# Substitutions in an antibody Fv against quinol monooxygenase YgiN

The target, YgiN from Gammaproteobacteria: MIYLVATIKTKPGCRDKVLSELLRVQPTVKKEEGCLQYEPLVDEVKLVPRQADYREDVVTVVEQWASVAHLEAHFATAHMQEYGQVVEPWVADVSLQLLRENID

The starting Fv: VH: QVQLVESGPALVKPTQTLTLTCSFSGFSLSTSGIGVSWIRQPPGKALEWLALIYWNDDKYYSSSLKTRLTISKDTSKSQVVLTMTNMDPVDTATYYCARVEYRKQNFNSFIDLWGRGTLVTVSS VL: QPVLTQPPSASGTPGQRVTISCSGSSSDIGRALISWYQQVPGTAPKLLIYGDNLRASGVPDRFSGSKSATSASLAISGLQSEDEADYYCAANRLLSEDPTVFGGGTKLTVL

The site is a largely helical stretch of the target from V68 to E88, together with V91 in a loop and strand residues A92, D93, V94 and L96. Antibody residues are marked HC (heavy chain) or LC (light chain) and numbered sequentially along each chain; unmarked residues are the target's. Every structure and binding outcome here is predicted, and none is measured. Each design is built on, and compared with, the best so far, called the parent.

## HC K104->W and LC R31->Y

HC K104, in CDR-H3, grazes A92, D93 and V94, while LC R31, in CDR-L1, lies against A69, E72 and A73 and forms a salt bridge with E72. With tryptophan and tyrosine in their places, is predicted binding tightened or loosened?

Loosened, and greatly. HC W104 rests on D93 and V94, and LC Y31 on E72 and A73. LC R93 takes over the salt bridge, but HC Q105 loses its hydrogen bond to the G84 backbone. Added bulk may displace CDR-H3, though either substitution could be responsible.

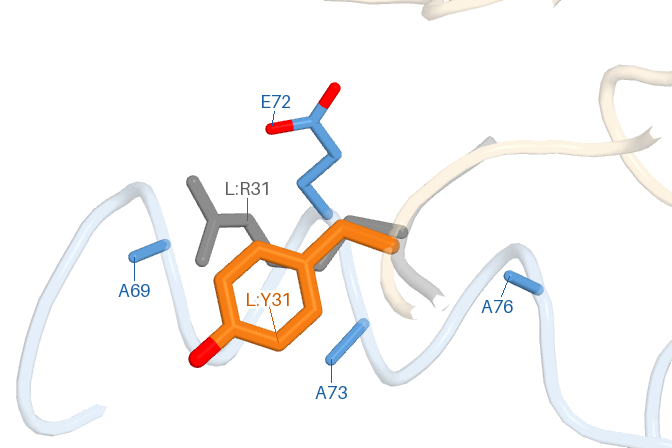
LC R31->Y beside A69, E72, A73 and A76, with the old side chain gray, the new one orange and target residues blue. Dashes in these pictures mark polar contacts in a single prediction; the text follows the consensus of the predictions, so the two can differ.

## LC R31->A

Alanine removes the charge that LC R31 offers E72. What is the predicted consequence for binding?

Essentially none. LC A31 still touches E72 and A73, and LC R93 again pairs with E72, which may make the original arginine dispensable. The starting design remains the parent.

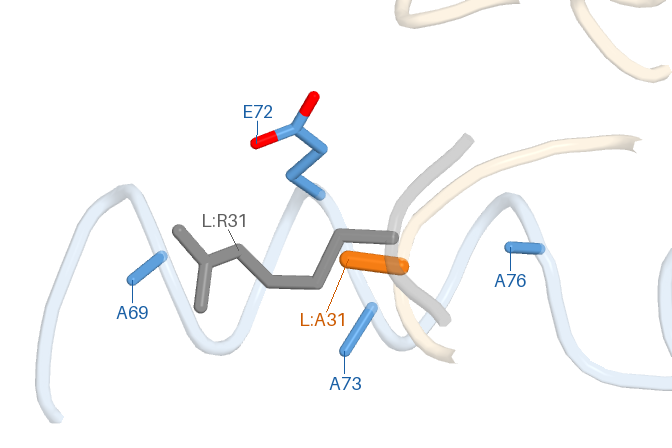
LC R31->A with A69, E72, A73 and A76.

## HC N106->D and LC L54->I

HC N106, in CDR-H3, makes several hydrogen bonds with Q81 and touches G84; LC L54, in CDR-L2, rests on Q85. Do aspartate and isoleucine, respectively, weaken or strengthen modelled binding?

They weaken it. LC I54 still meets Q85, but HC D106 holds Q81 only through its own backbone. Aspartate lacks asparagine's side-chain donor and brings negative charge to an acidic surface, a plausible cost that this pair does not isolate.

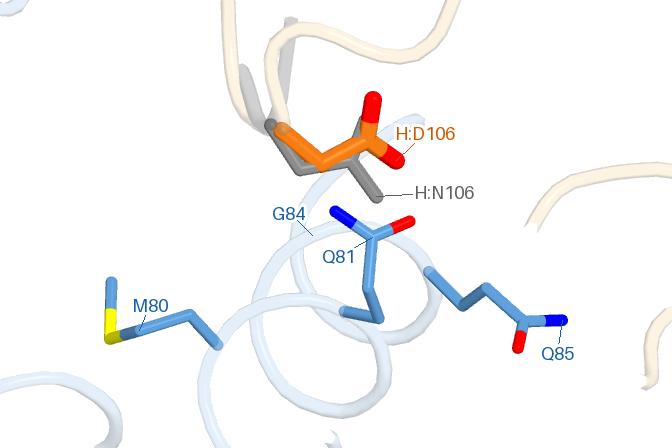
HC N106->D near M80, Q81, G84 and Q85.

## LC L54->I and LC L94->F

LC L54 touches Q85, and LC L94, in CDR-L3, touches F75. Should pairing isoleucine at the first with phenylalanine at the second be avoided?

No, it boosts predicted binding, and this design becomes the parent. LC F94 reaches both F75 and L96, while LC I54 stays on Q85. LC L95 gains contact with V68 and a backbone hydrogen bond to E72, which LC R93 also engages. The ring probably covers the hydrophobic patch better, although the gain belongs to the pair.

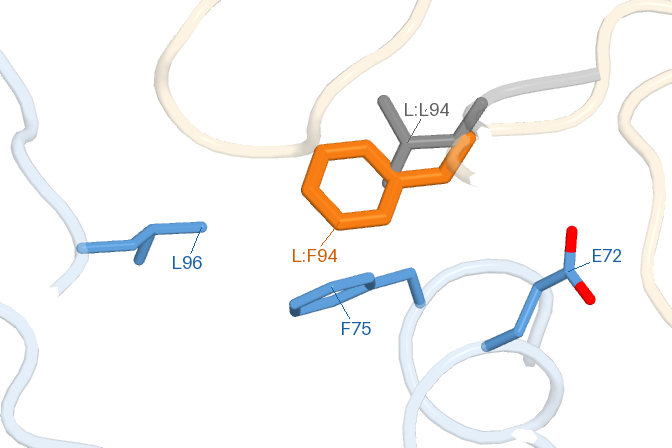
LC L94->F among E72, F75 and L96.

## HC Q105->S

HC Q105 lies across G84, V87, E88 and V91, hydrogen-bonding to the G84 backbone. With serine here, is binding expected to tighten or loosen?

Tighten, by the look of it, so serine is carried forward. HC S105 hydrogen-bonds to E88 through both side chain and backbone. HC K104 gains a salt bridge and backbone hydrogen bond to E88, and HC R103 bonds to Q85. A small polar residue seems to let the loop settle around E88, outweighing the loss of HC K104's contact with V94 and one HC N106 bond to Q81.

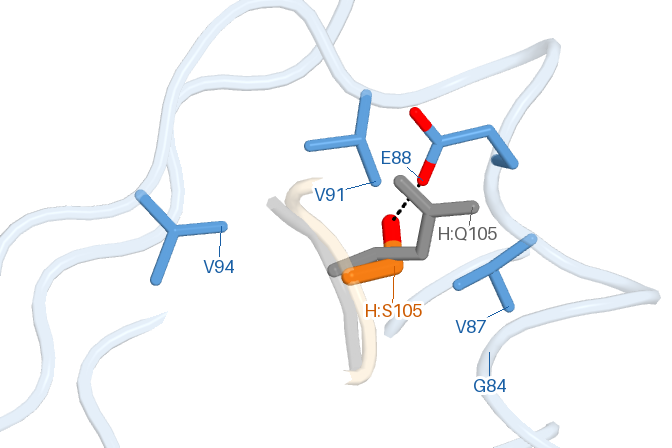
HC Q105->S with G84, V87, E88, V91 and V94.

## HC N106->M

HC N106 touches Q81 and G84 and shares two hydrogen bonds with Q81. What does methionine mean for computed binding?

It is about unaltered, and the parent stands. HC M106 keeps its backbone bond to Q81 and extends to Q85, while HC R103 and HC N108 lose bonds to Q85 and Q81, respectively. Extra packing may offset the lost polar contacts.

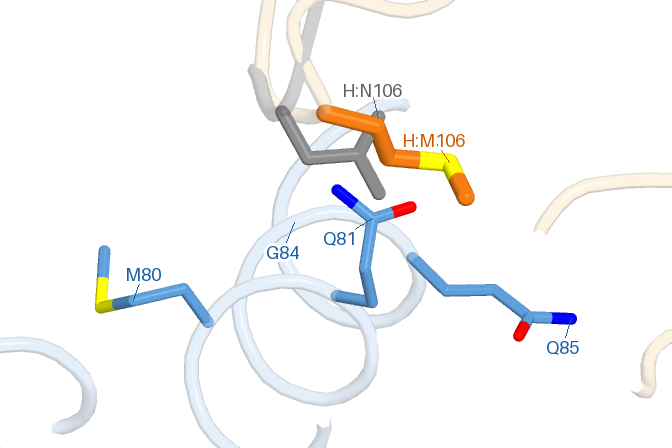
HC N106->M beside M80, Q81, G84 and Q85.

## LC L33->V, LC D52->N and LC I54->F

LC L33, in CDR-L1, sits against A76 and Q81. In CDR-L2, LC D52 skims A76 and LC I54 touches Q85. Do valine, asparagine and phenylalanine, in that order, weaken or strengthen predicted binding?

They strengthen it, and all three enter the parent. LC F54 spans Q81, E82 and Q85, LC V33 keeps both contacts, and LC N52 stays peripheral. Framework residue LC Y50 now packs against Q85, and HC K104 bonds to the V91 backbone. Broader coverage of the helix and one less negative charge could each contribute.

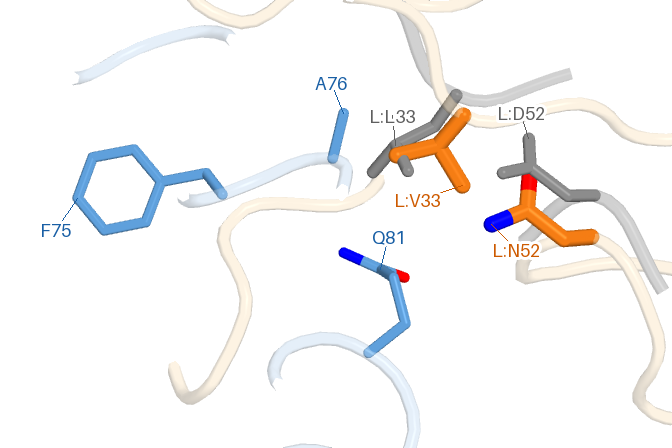
LC L33->V and LC D52->N near F75, A76 and Q81.

## HC K104->S, HC S105->G and LC G30->L

HC K104 and HC S105 both grip E88, the lysine also reaching V91, A92 and D93; LC G30 only brushes A76. Should serine, glycine and leucine at these respective positions be avoided?

As a set, yes: predicted binding drops. HC S104 makes only glancing contact, HC G105 retains just its backbone bond to E88, and LC L30 adds little. Losing the charge and hydroxyl that hold E88 is the likeliest explanation.

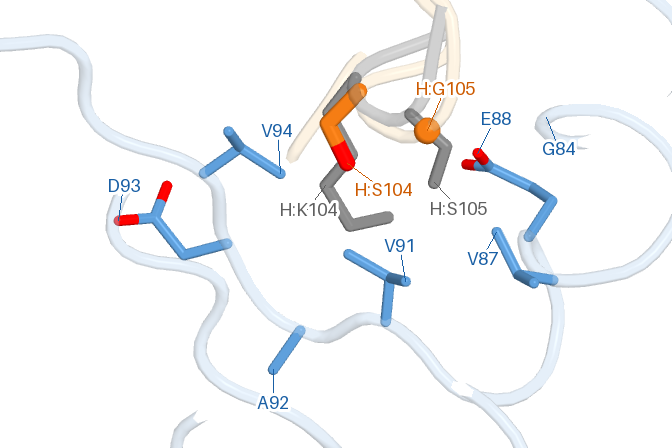
HC K104->S and HC S105->G with G84, E88, V91 and D93.

## LC A32->F, LC V33->N and LC L95->R

LC A32 grazes A76, LC V33 meets A76 and Q81, and LC L95 lies on V68 and E72, with a backbone bond to E72. With phenylalanine, asparagine and arginine, respectively, is modelled binding tightened or loosened?

Loosened, by a wide margin. LC N33 gains a hydrogen bond to Q81 and LC R95 a salt bridge with E72, but their packing on A76 and V68 disappears, as does the backbone bond. LC F32 hardly engages. The new polar contacts apparently cannot replace a close nonpolar fit.

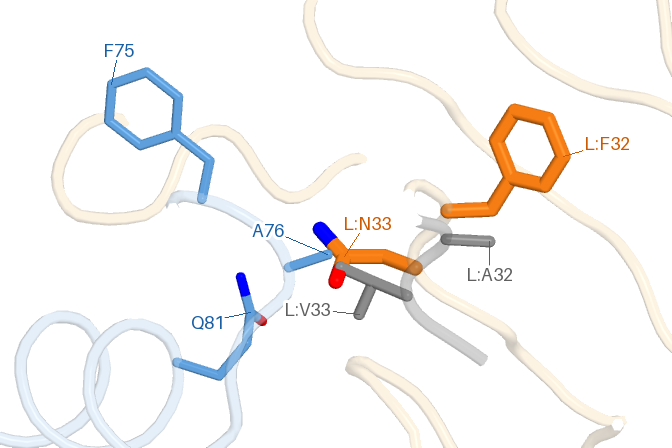
LC V33->N and LC A32->F beside F75, A76 and Q81.

## HC K104->Y, HC S105->F and HC N106->G

HC K104 and HC S105 anchor E88, and HC N106 holds Q81. What is the predicted consequence of making them tyrosine, phenylalanine and glycine?

Sharply reduced binding. HC Y104 meets D93 and V94, HC F105 meets V91 and V94, and HC G106 keeps only a backbone bond to Q81. E88 loses both partners and has the like-charged HC E101 nearby. HC F107 leaves V94 and LC F94 leaves L96, suggesting that the reshaped loop also disturbs the hydrophobic patch.

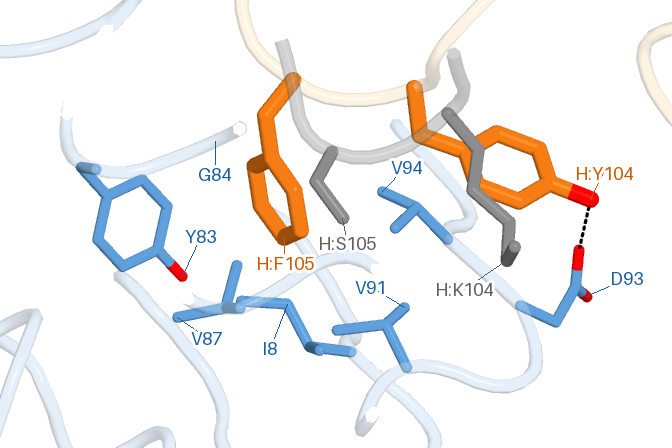
HC S105->F and HC K104->Y with G84, V87, V91, D93 and V94.

## LC V33->L, LC F54->L and LC F94->L

LC V33 contacts A76 and Q81, LC F54 covers Q81, E82 and Q85, and LC F94 covers F75 and L96. Does restoring leucine at all three weaken or strengthen computed binding?

It weakens it. LC L33 keeps its contacts, but LC L54 scarcely reaches Q85 and LC L94 touches only F75. LC Y50 stops packing on Q85, and LC K67 loses a bond to the A76 backbone. The rings' greater reach probably matters, though their separate shares are unresolved.

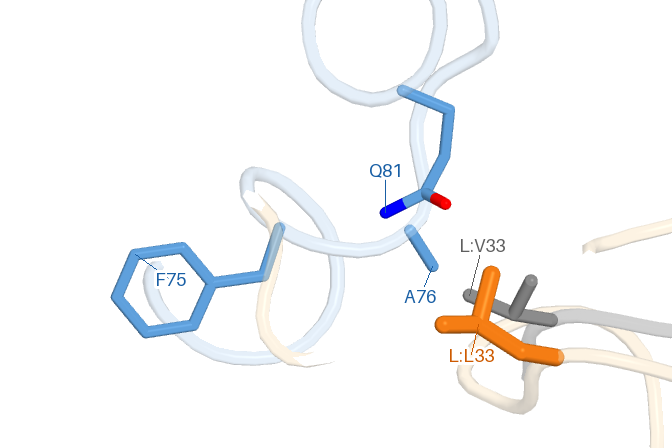
LC V33->L near F75, A76 and Q81.

## LC V33->I

LC V33 nestles against A76 and Q81. Should isoleucine, one carbon larger, be avoided here?

Not necessarily; it is predicted to be neutral. LC I33 touches the same residues, so the extra carbon seems to fit without adding anything. The parent keeps valine.

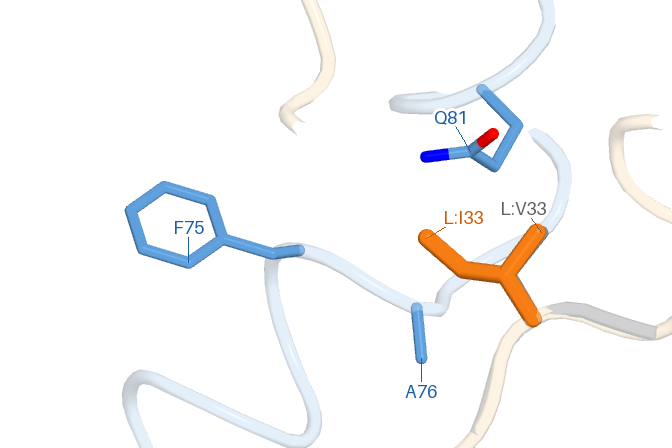
LC V33->I with F75, A76 and Q81.

## HC K104->R, LC Y50->D and LC G51->Q

HC K104 bonds to E88 and the V91 backbone, LC Y50 packs against and hydrogen-bonds to Q85, and LC G51 skims Q81. With arginine, aspartate and glutamine, respectively, is predicted binding tightened or loosened?

Loosened considerably. HC R104 preserves the E88 salt bridge but loses both backbone-mediated bonds. LC D50 has no stable contact, and LC Q51 only brushes Q81 and Q85. HC R103 also releases Q85, so stripping that residue of partners may explain part of the drop.

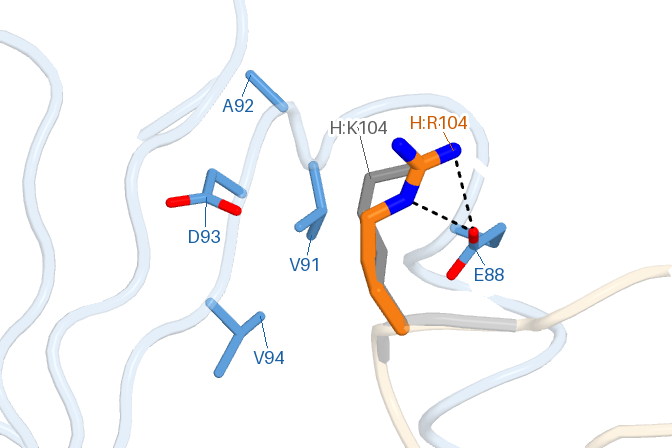
HC K104->R among E88, V91, A92, D93 and V94.

## HC S105->K, LC V33->L and LC F94->L

HC S105 bonds twice to E88, LC V33 touches A76 and Q81, and LC F94 touches F75 and L96. What follows for modelled binding from lysine at the first and leucine at the others?

It is greatly reduced. HC K105 forms a salt bridge with E88, but HC K104 loses its bonds there and pairs with D93. LC L33 keeps its contacts, while LC L94 misses L96. The long lysine may upset the loop's fit despite its complementary charge, though the leucines could share the cost.

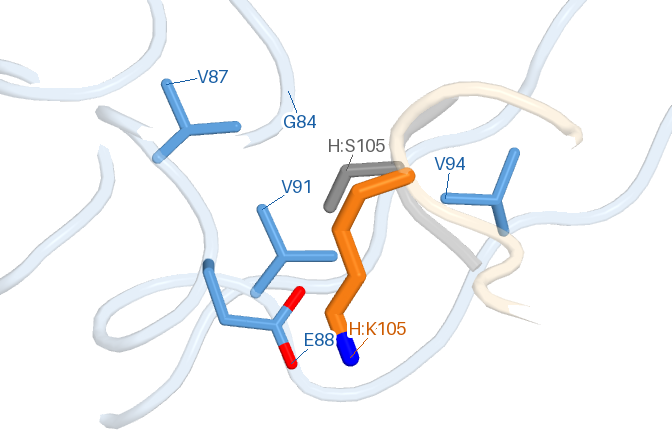
HC S105->K beside G84, V87, E88, V91 and V94.

## HC R103->K, LC F94->L and LC L95->F

HC R103 bonds to Q85 and touches E88, LC F94 covers F75 and L96, and LC L95 meets V68 and E72. Do lysine, leucine and phenylalanine, in that order, weaken or strengthen predicted binding?

Neither; it is steady, and the parent is retained. HC K103 loses the Q85 bond and LC L94 loses L96, but LC F95 spreads over V68, L71, E72 and F75. A ring at the neighbouring position may compensate.

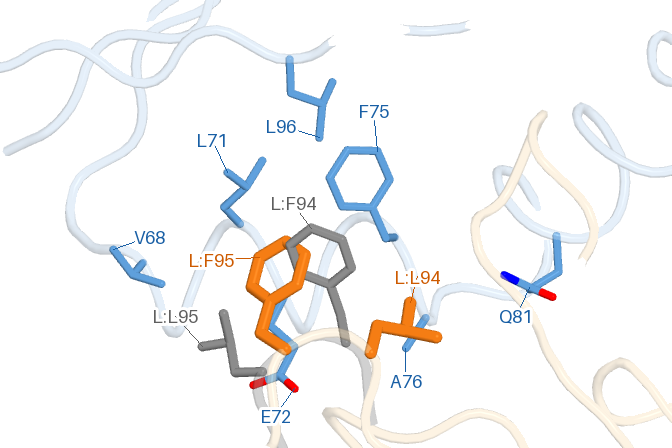
LC L95->F and LC F94->L with V68, L71, E72, F75 and L96.

## The best design and what YgiN wants

The best design carries HC Q105->S, LC L33->V, LC D52->N, LC L54->F and LC L94->F. It is predicted to bind far better than the start, with a confidently modelled interface.

Its sequence: VH: QVQLVESGPALVKPTQTLTLTCSFSGFSLSTSGIGVSWIRQPPGKALEWLALIYWNDDKYYSSSLKTRLTISKDTSKSQVVLTMTNMDPVDTATYYCARVEYRKSNFNSFIDLWGRGTLVTVSS VL: QPVLTQPPSASGTPGQRVTISCSGSSSDIGRAVISWYQQVPGTAPKLLIYGNNFRASGVPDRFSGSKSATSASLAISGLQSEDEADYYCAANRFLSEDPTVFGGGTKLTVL

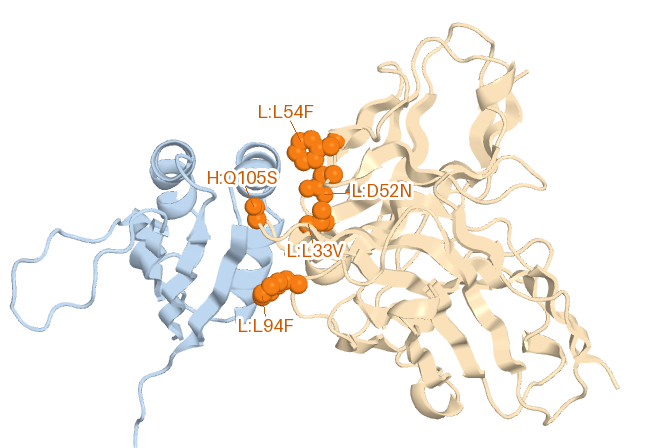
The final complex, with the target pale blue, the binder pale orange and side chains that differ from the start as orange spheres.

The predictions favor a CDR-H3 fitted closely around E88, with lysine at HC 104 and a small hydroxyl side chain at HC 105, the one gain traced to a single substitution. HC N106 holds Q81, though methionine is tolerated, and HC F107 covers F75, V94 and L96 throughout the better designs.

In the light chain, they favor an aromatic ring at LC 94, or possibly LC 95, against F75, and aromatics at LC 50 and LC 54 along the helix around Q85. Valine or isoleucine suits LC 33. LC R31 appears dispensable when LC R93 can pair with E72.

The predictions disfavor combinations that put aromatics at HC 104, bulk at HC 105, aspartate at HC 106 or LC 50, or polar side chains at LC 33 and LC 95. Those warnings come from grouped substitutions, but they suggest that a new salt bridge or hydrogen bond is a poor trade when it costs the surrounding fit.